Biochemist: A lysine on a helix of our target, a putative DNA binding protein, offers a positive charge beside a patch of leucine and alanines.

The target sequence is: MRLVFGVGINDADYVVQPNVDGKQVACQYYTRWKDMLRRCYDKVRMAKYPTYSDCTICAEWLVFSNFKSWMELQNWKGNHLDKDLLVAGNKMYSPETCVFVSPLVNTFLLESDSIRGEYPIGVTFSKKASKYSAECKNLGGKRIWIGYYFTPEEASFAYREVKYKLALQLAAIQPDPRVSRALIERYKI

The starting minibinder, 85 residues long, is: QEITEEQLEKVVEKVAEEFSDEKGELTLVDEEPFPIDDDNRYVVVLIFKDEDGDRYLVLVVFTPDDDTAEVVDEDGRRITIKLPN

Structure prediction before any mutation:
Amino acid sequence: MRLVFGVGINDADYVVQPNVDGKQVACQYYTRWKDMLRRCYDKVRMAKYPTYSDCTICAEWLVFSNFKSWMELQNWKGNHLDKDLLVAGNKMYSPETCVFVSPLVNTFLLESDSIRGEYPIGVTFSKKASKYSAECKNLGGKRIWIGYYFTPEEASFAYREVKYKLALQLAAIQPDPRVSRALIERYKI
Amino acid sequence: QEITEEQLEKVVEKVAEEFSDEKGELTLVDEEPFPIDDDNRYVVVLIFKDEDGDRYLVLVVFTPDDDTAEVVDEDGRRITIKLPN
């Protein structure tokens, strides 16, 4: 038996990639399951980025049918599987920690991740102004300049204030109350 | 654009009623509206104080021509409130 990414058991009782009108079309449950496995266990990716992967998958979800049974009950169409919104810093995919989030929420969360740099997220130094500049993307994806500040800490606080107000706007329109609560709590200042 | 005073009073009354067993008496201390550009909706952030002086945040979504408002509190609880008219 050949395991998917060395750990996954495809126990489907149906063809997960049927030929439809001459095209190979993977079912969405298999596609999402395989993408999750790739993220955690792809040896080619892990060899290329040896410090990158720190996620795991609960034992039940290593078996495809268990993951599919859970996913069938979720609002997955057009949405992204997220493992660490509901529980900050969570590294394990499981039914208790995962939720499907809209592309807008997903983008919002990714923009909060620290990218390598000498200043906090949203903060740069302006040589022209001799001050620290704060910027944040709005919910439409447009970068909005917030202001100039004497210290990076002041600029970071201004960024976090704007980000929090955006998180409240997102939280207000989520169908899943767990997502609403997580957005409010995650960005609270 | 913004909620009417009558509509706001109804929402405040209903929120206070729904949460009095958990939070005690709630007093509105601040409100701040935000438009949601995508849907002609807007959200009002309501800040209450409870009997202990602790802040309690509630979000209210208004949709034009809708006779209801959707309410989400900081704990993620969701309720629907019928608006006057």
């Amino acid at each position: 038996m050949r395991l998917v990414f060395g750990v996954g058991i495809n126990d489907a009782d149906y063809v997960v990639q049927p030929n439809v009108d001459g095209k190979q079309v993977a079912c969405q449950y298999y596609t999402r399951w395989k993408d999750m496995l790739r993220r955690c266990y792809d040896k080619v990716r892990m060899a290329k980025y040896p410090t990158y992967s720190d996620c795991t998958i609960c034992a039940e979800w290593l078996v495809f049918s268990n993951f599919k049974s859970w996913m069938e009950l979720q609002n997955w169409k057009g949405n992204h599987l997220d493992k660490d919104l509901l529980v900050a810093g969570n590294k394990m995919y499981s039914p208790e920690t995962c939720v499907f989030v809209s592309p807008l929420v997903n983008t919002f969360l990714l923009e909060s991740d620290s990218i390598r740099g000498e200043y906090p997220i949203g903060v740069t130094f302006s040589k022209k102004a001799s001050k620290y500049s704060a910027e944040c993307k709005n919910l439409g994806g447009k970068r909005i300049w917030i202001g100039y500040y004497f210290t990076p800490e002041e600029a970071s606080f201004a960024y976090r204030e704007v980000k929090y107000k955006l998180a409240l706007q997102l939280a207000a329109i989520q169908p899943d109350p767990r997502v609403s609560r997580a957005l409010i709590e995650r960005y609270k200042i | 654009q913004e909620i009417t005073e009558e509509q706001l009073e109804k929402v405040v009354e209903k929120v206070a009623e729904e949460f009095s067993d958990e939070k005690g008496e709630l007093t509105l201390v601040d409100e701040e509206p935000f438009p949601i550009d995508d849907d002609n909706r807007y959200v009002v952030v309501l800040i209450f104080k409870d009997e202990d002086g602790d802040r309690y945040l509630v979000l209210v979504v208004f949709t034009p021509d809708d006779d209801t408002a959707e309410v989400v509190d900081e704990d993620g609880r969701r309720i629907t409130i019928k608006l006057p008219n």

How do they meet?

Structural biologist: That lysine, K165, forms a salt bridge with binder E32. Along the binder's strands, F34 lies against target K165 and Q169, V43 against Q169 and A172, and V45 and L57 against L168. Binder L59 covers target L168, A171 and A172, V61 meets A172, and R78 hydrogen-bonds to the backbone of Q174. All structures and outcomes here are computed predictions, with no experiment to confirm them.

Biochemist: What would you expect the binder mutations L57N+D73L+D75Y to do to binding strength?

Structural biologist: Probably weaken it greatly; the start remains the incumbent, our best so far. Binder L57 rests on target L168 beforehand, while D73 and D75 only graze target I184 and R181. The variant has no reliable pose. A polar asparagine may suit L168 poorly, but these mutations cannot be separated.

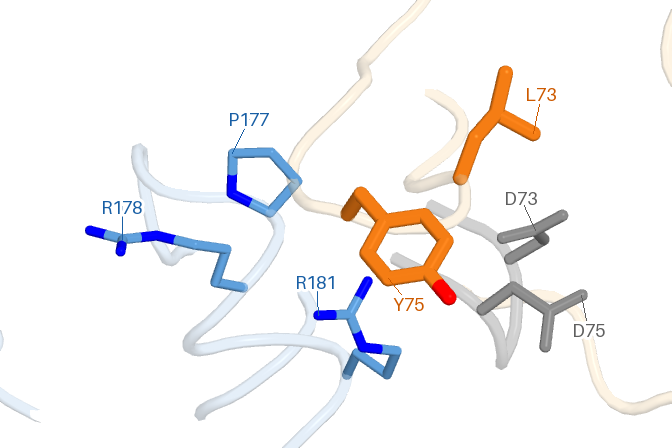
Binder D75Y and D73L on the earlier pose near target P177, R178 and R181, with old side chains gray, new ones orange and target residues blue. In every panel, a dashed line is a polar contact in that particular model; a bond that most other predictions lack is treated as absent in the text.

Biochemist: Does E32R+P35H+R78P make the association less stable?

Structural biologist: Yes, far less stable in the prediction, with no dependable placement. Binder P35 only brushes target Q169, so I suspect the others: arginine puts a like charge opposite target K165, and proline cannot donate R78's hydrogen bond to target Q174.

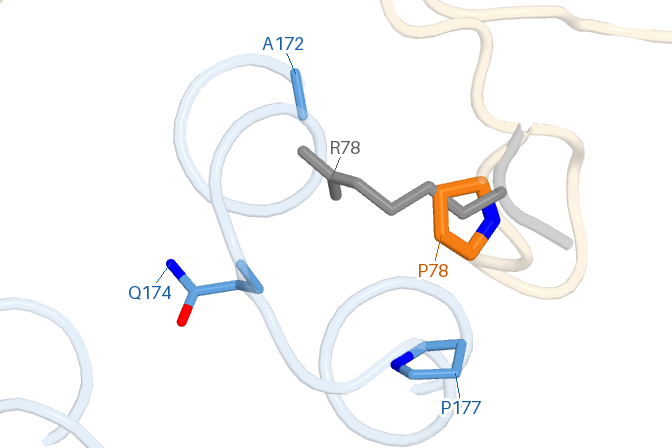
Binder R78P on the earlier pose, with target A172, Q174 and P177.

Biochemist: What's the verdict on F34E+E74R+R78I?

Structural biologist: Unfavourable, with much weaker predicted binding and an uncertain pose. The binder gives up the aromatic ring against target K165 and Q169, and its hydrogen-bond donor to Q174. Either loss could matter, while binder E74 only skims target R181 and I184.

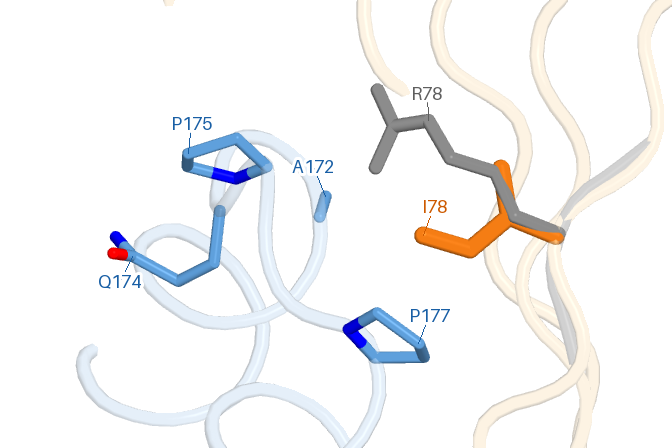
Binder R78I on the earlier pose, with target A172, Q174, P175 and P177.

Biochemist: Say whether E32R+V61M+E74D hurts or helps binding.

Structural biologist: It is predicted to hurt badly, and the new contacts cannot be trusted. The charge facing target K165 is again reversed, and methionine may be too long where binder V61 meets target A172. E74D shortens a peripheral side chain.

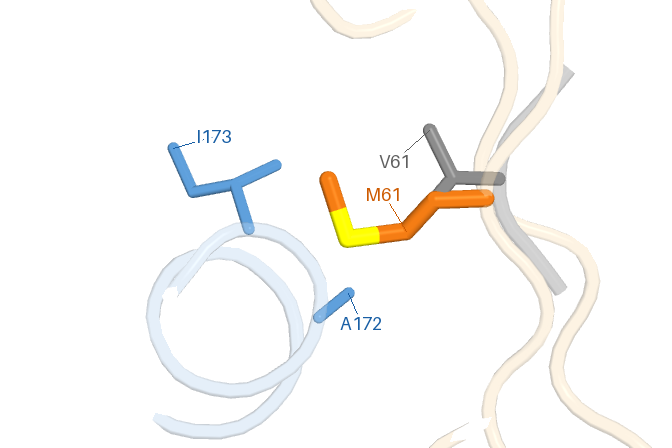
Binder V61M on the earlier pose, with target A172 and I173.

Biochemist: Compare E32W+R41E+V72A with the incumbent: which binds more tightly?

Structural biologist: The incumbent, by a wide predicted margin. The variant finds no convincing pose. Binder R41 only grazes target I173, as V72 does A172 and S180, so losing the salt bridge to target K165 is a plausible cause, though it is not isolated.

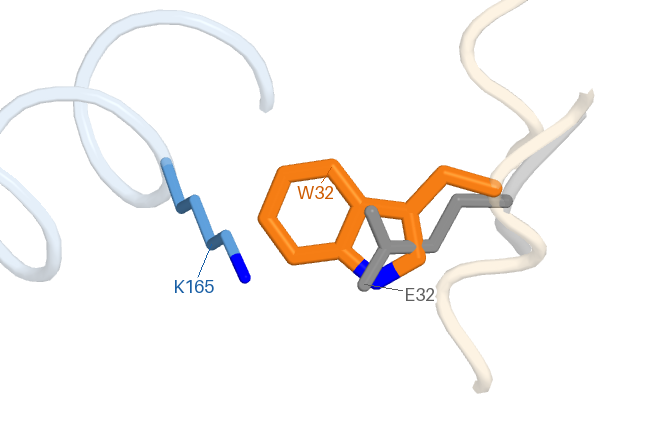
Binder E32W on the earlier pose, with target K165.

Biochemist: What do you expect I3L+E25P+V45I to do to binding, if anything?

Structural biologist: Probably strengthen it greatly, and this becomes the incumbent. Binder I45 keeps valine's contact with target L168 and adds a carbon. Elsewhere, binder E32 now packs against target K165, I36 against Q169, and L57 against I184. Isoleucine may fill the interface better. Binder positions 3 and 25 make no lasting target contact before or after, but could contribute through the fold.

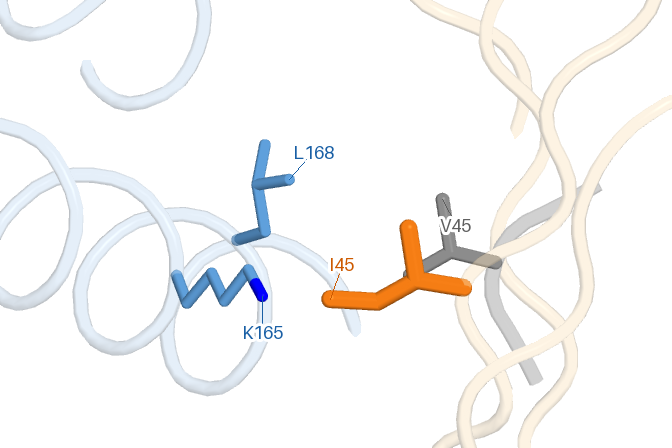
Binder V45I, with target K165 and L168.

Biochemist: Does adding F19Y+R55K+P84D make the association less stable?

Structural biologist: No, the modelled association becomes more stable, so these mutations are carried forward too. None of the old or new residues consistently touches the target. Binder I45 gains a contact with target K165, which suggests an indirect adjustment without showing which mutation is responsible.

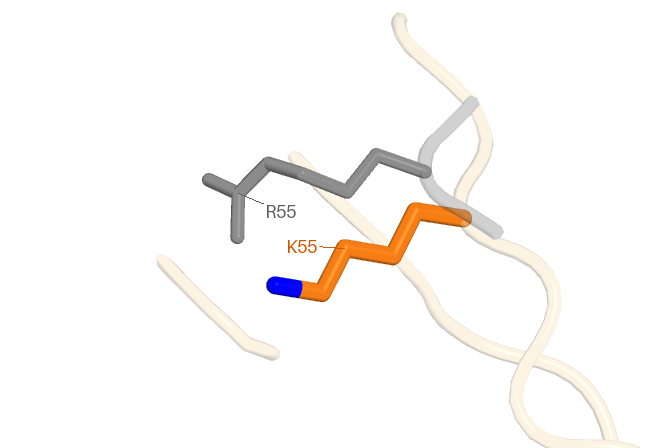
Binder R55K, with no target residue close enough to draw.

Biochemist: What's the verdict on N40K+D54E+I81V?

Structural biologist: Neutral. Predicted binding is about the same, and the incumbent stays. These binder positions have no persistent target contact in either version, which may be why even an added charge makes little difference.

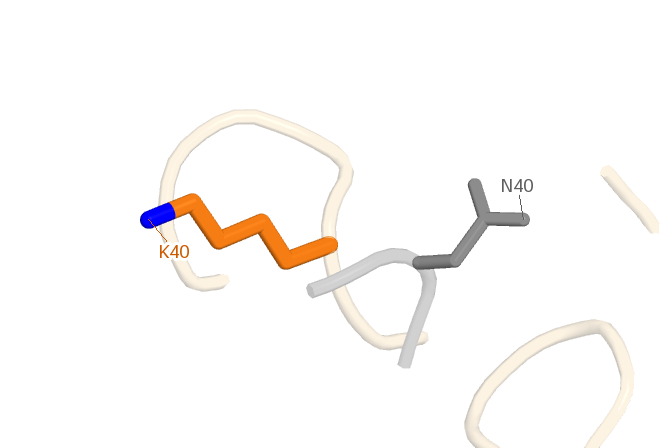
Binder N40K, with no target residue near enough to show.

Biochemist: Does the step L46V+L59A+D75E hurt or help?

Structural biologist: It hurts predicted binding. Where binder L59 spans target L168, A171 and A172, alanine reaches only L168, probably leaving a gap. Binder position 46 stays out of contact, and E75 loses D75's light touch on target P177 and R181. Binder V43 lets go of target A172, and I45 trades K165 for Q169. New contacts from binder L57 and E74 to target Y164 apparently do not compensate.

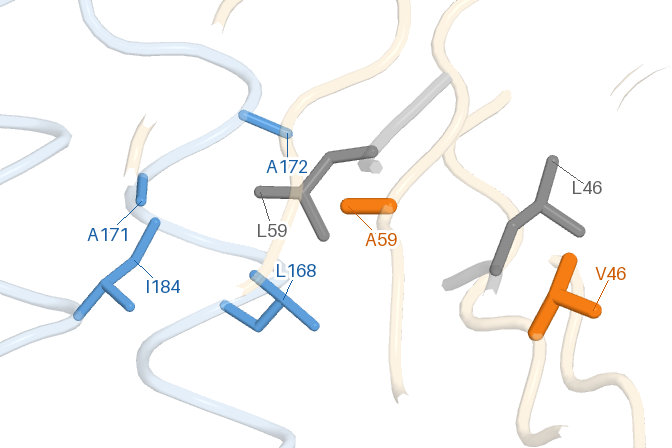
Binder L59A and L46V, with target L168, A171, A172 and I184.

Biochemist: Which binds more tightly, V43M+V61Q+V72L or the incumbent?

Structural biologist: The incumbent is predicted to, by far. Its valines all sit against target A172. Binder L72 extends to target A171 and I184 as well, but M43 merely brushes I173 and Q61 hardly reaches A172. Despite some gains elsewhere, binder F34 loses target K165 and L59 loses A171. I infer that short side chains at binder 43 and 61 let the sheet lie close over the small alanine.

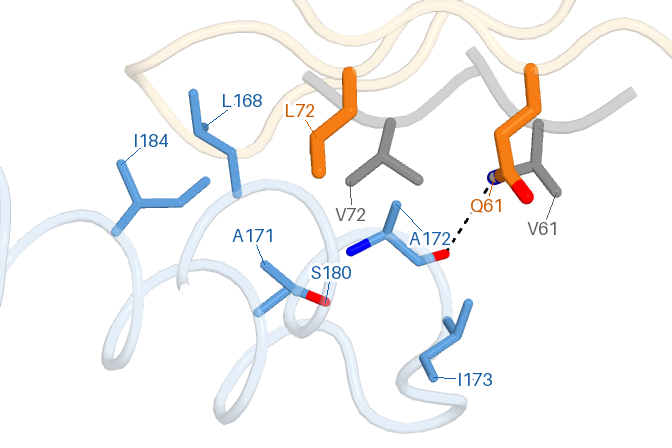
Binder V72L and V61Q, with target L168, A171, A172, I173, S180 and I184.

Biochemist: What would you expect from I45V+L57F+L59N?

Structural biologist: Probably much weaker binding. The incumbent's residues all contact target L168, but the variant is modelled in a different pose. Binder V45 meets target Y14, F57 meets D13, and N59 lies on P18 while hydrogen-bonding to the backbone of V15. That move suggests the original hydrophobic fit is disrupted.

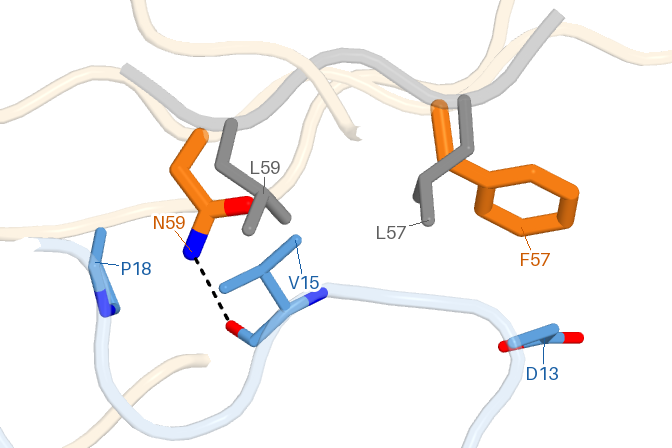
Binder L59N and L57F, with the old binder laid onto the new pose beside target D13, V15 and P18.

Biochemist: Does E32Q+F34Q+I45E destabilize the association?

Structural biologist: Yes, severely in the prediction, and no credible pose emerges. The glutamines remove the charge paired with target K165 and the ring against K165 and Q169. Glutamate at binder 45 would also face target L168, where burying a charge is probably costly.

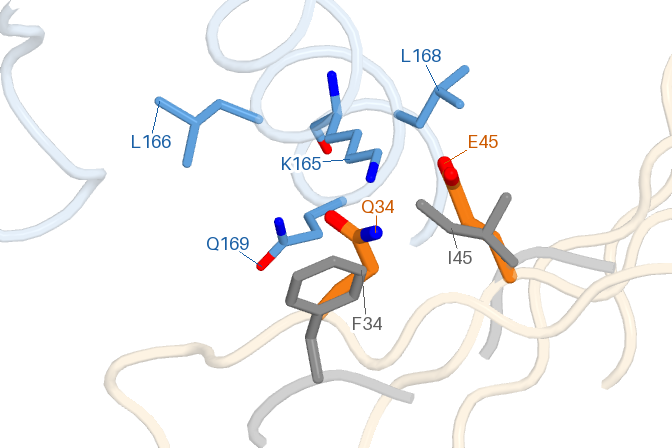
Binder F34Q and I45E on the earlier pose, with target K165, L166, L168 and Q169.

Biochemist: Say whether F34T+V43W+D73L hurts or helps.

Structural biologist: It hurts predicted binding greatly, leaving the placement unresolved. Threonine probably cannot cover target K165 and Q169 as F34 does, and tryptophan may crowd V43's place against target Q169 and A172. Binder D73 has only a glancing contact with target I184, so its part is unclear.

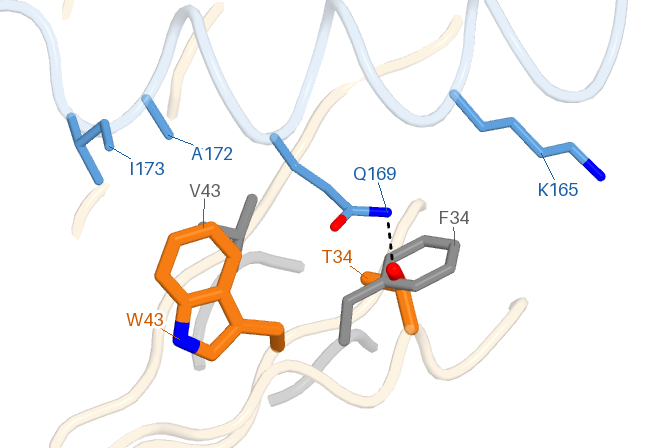
Binder V43W and F34T, with target K165, Q169, A172 and I173.

Biochemist: What's the verdict on I45W+L57M+L59M?

Structural biologist: Unfavourable, with far weaker computed binding and no trustworthy pose. The original residues converge on target L168, and their replacements are still hydrophobic, so shape seems to matter too. Tryptophan may be too bulky, or the flexible methionines may fit less snugly.

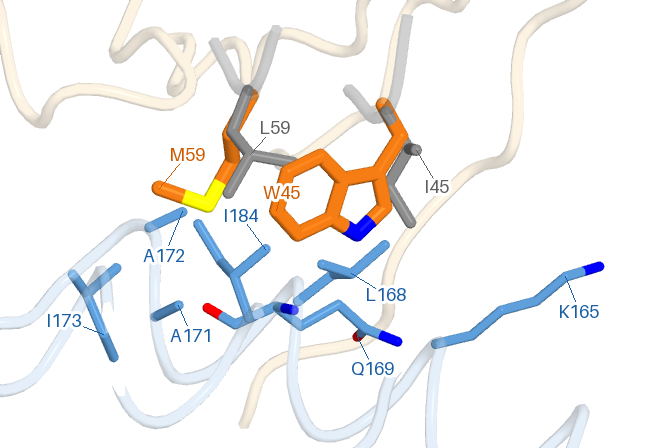
Binder L59M and I45W on the earlier pose, with target residues including K165, L168, A171 and A172.

Biochemist: Compare E5P+L57V+D75E with the incumbent: which binds more tightly?

Structural biologist: The incumbent, by a large predicted margin. Binder V57 still touches target L168, E75 still grazes R181, and position 5 stays out of contact. However, binder F34 loses target K165, V43 loses Q169, and R78 loses a backbone hydrogen bond to A172. In exchange, binder L59 reaches target I184, E74 pairs with K188, and R78 bonds to S180. The shorter valine may shift the sheet, or proline may disturb the binder's helix; the contacts do not settle it.

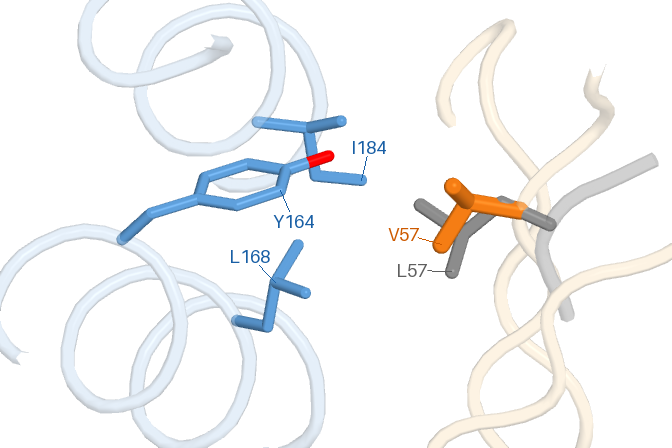
Binder L57V, with target Y164, L168 and I184.

Biochemist: Which design is best overall?

Structural biologist: The one carrying I3L+E25P+V45I and F19Y+R55K+P84D. It has a confidently modelled interface and is predicted to bind far better than the start.

Its sequence is: QELTEEQLEKVVEKVAEEYSDEKGPLTLVDEEPFPIDDDNRYVVILIFKDEDGDKYLVLVVFTPDDDTAEVVDEDGRRITIKLDN

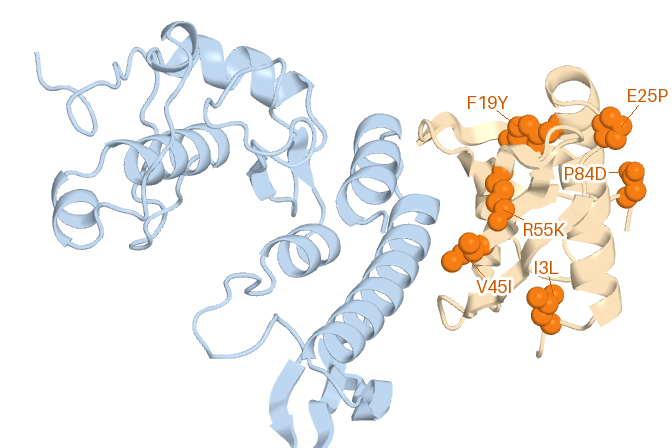
The whole final complex, with the target pale blue, the binder pale orange and side chains that differ from the start as orange spheres.

Biochemist: So what does this target want from a binder?

Structural biologist: The predictions favor a closely fitting hydrophobic sheet over target L168, A171 and A172. On the binder, that means isoleucine at 45, leucines at 57 and 59, and compact valines at 43, 61 and 72. Around this core, they favor an acidic E32 paired with target K165, an aromatic F34 against target K165 and Q169, and R78 donating hydrogen bonds to the target backbone at A172 and Q174.

Because the mutations come in groups, each preference is an inference. Still, the predictions argue against putting polar, much smaller or much bulkier residues in the core, removing or reversing the charge opposite target K165, and giving up the ring at binder 34 or the donor at 78.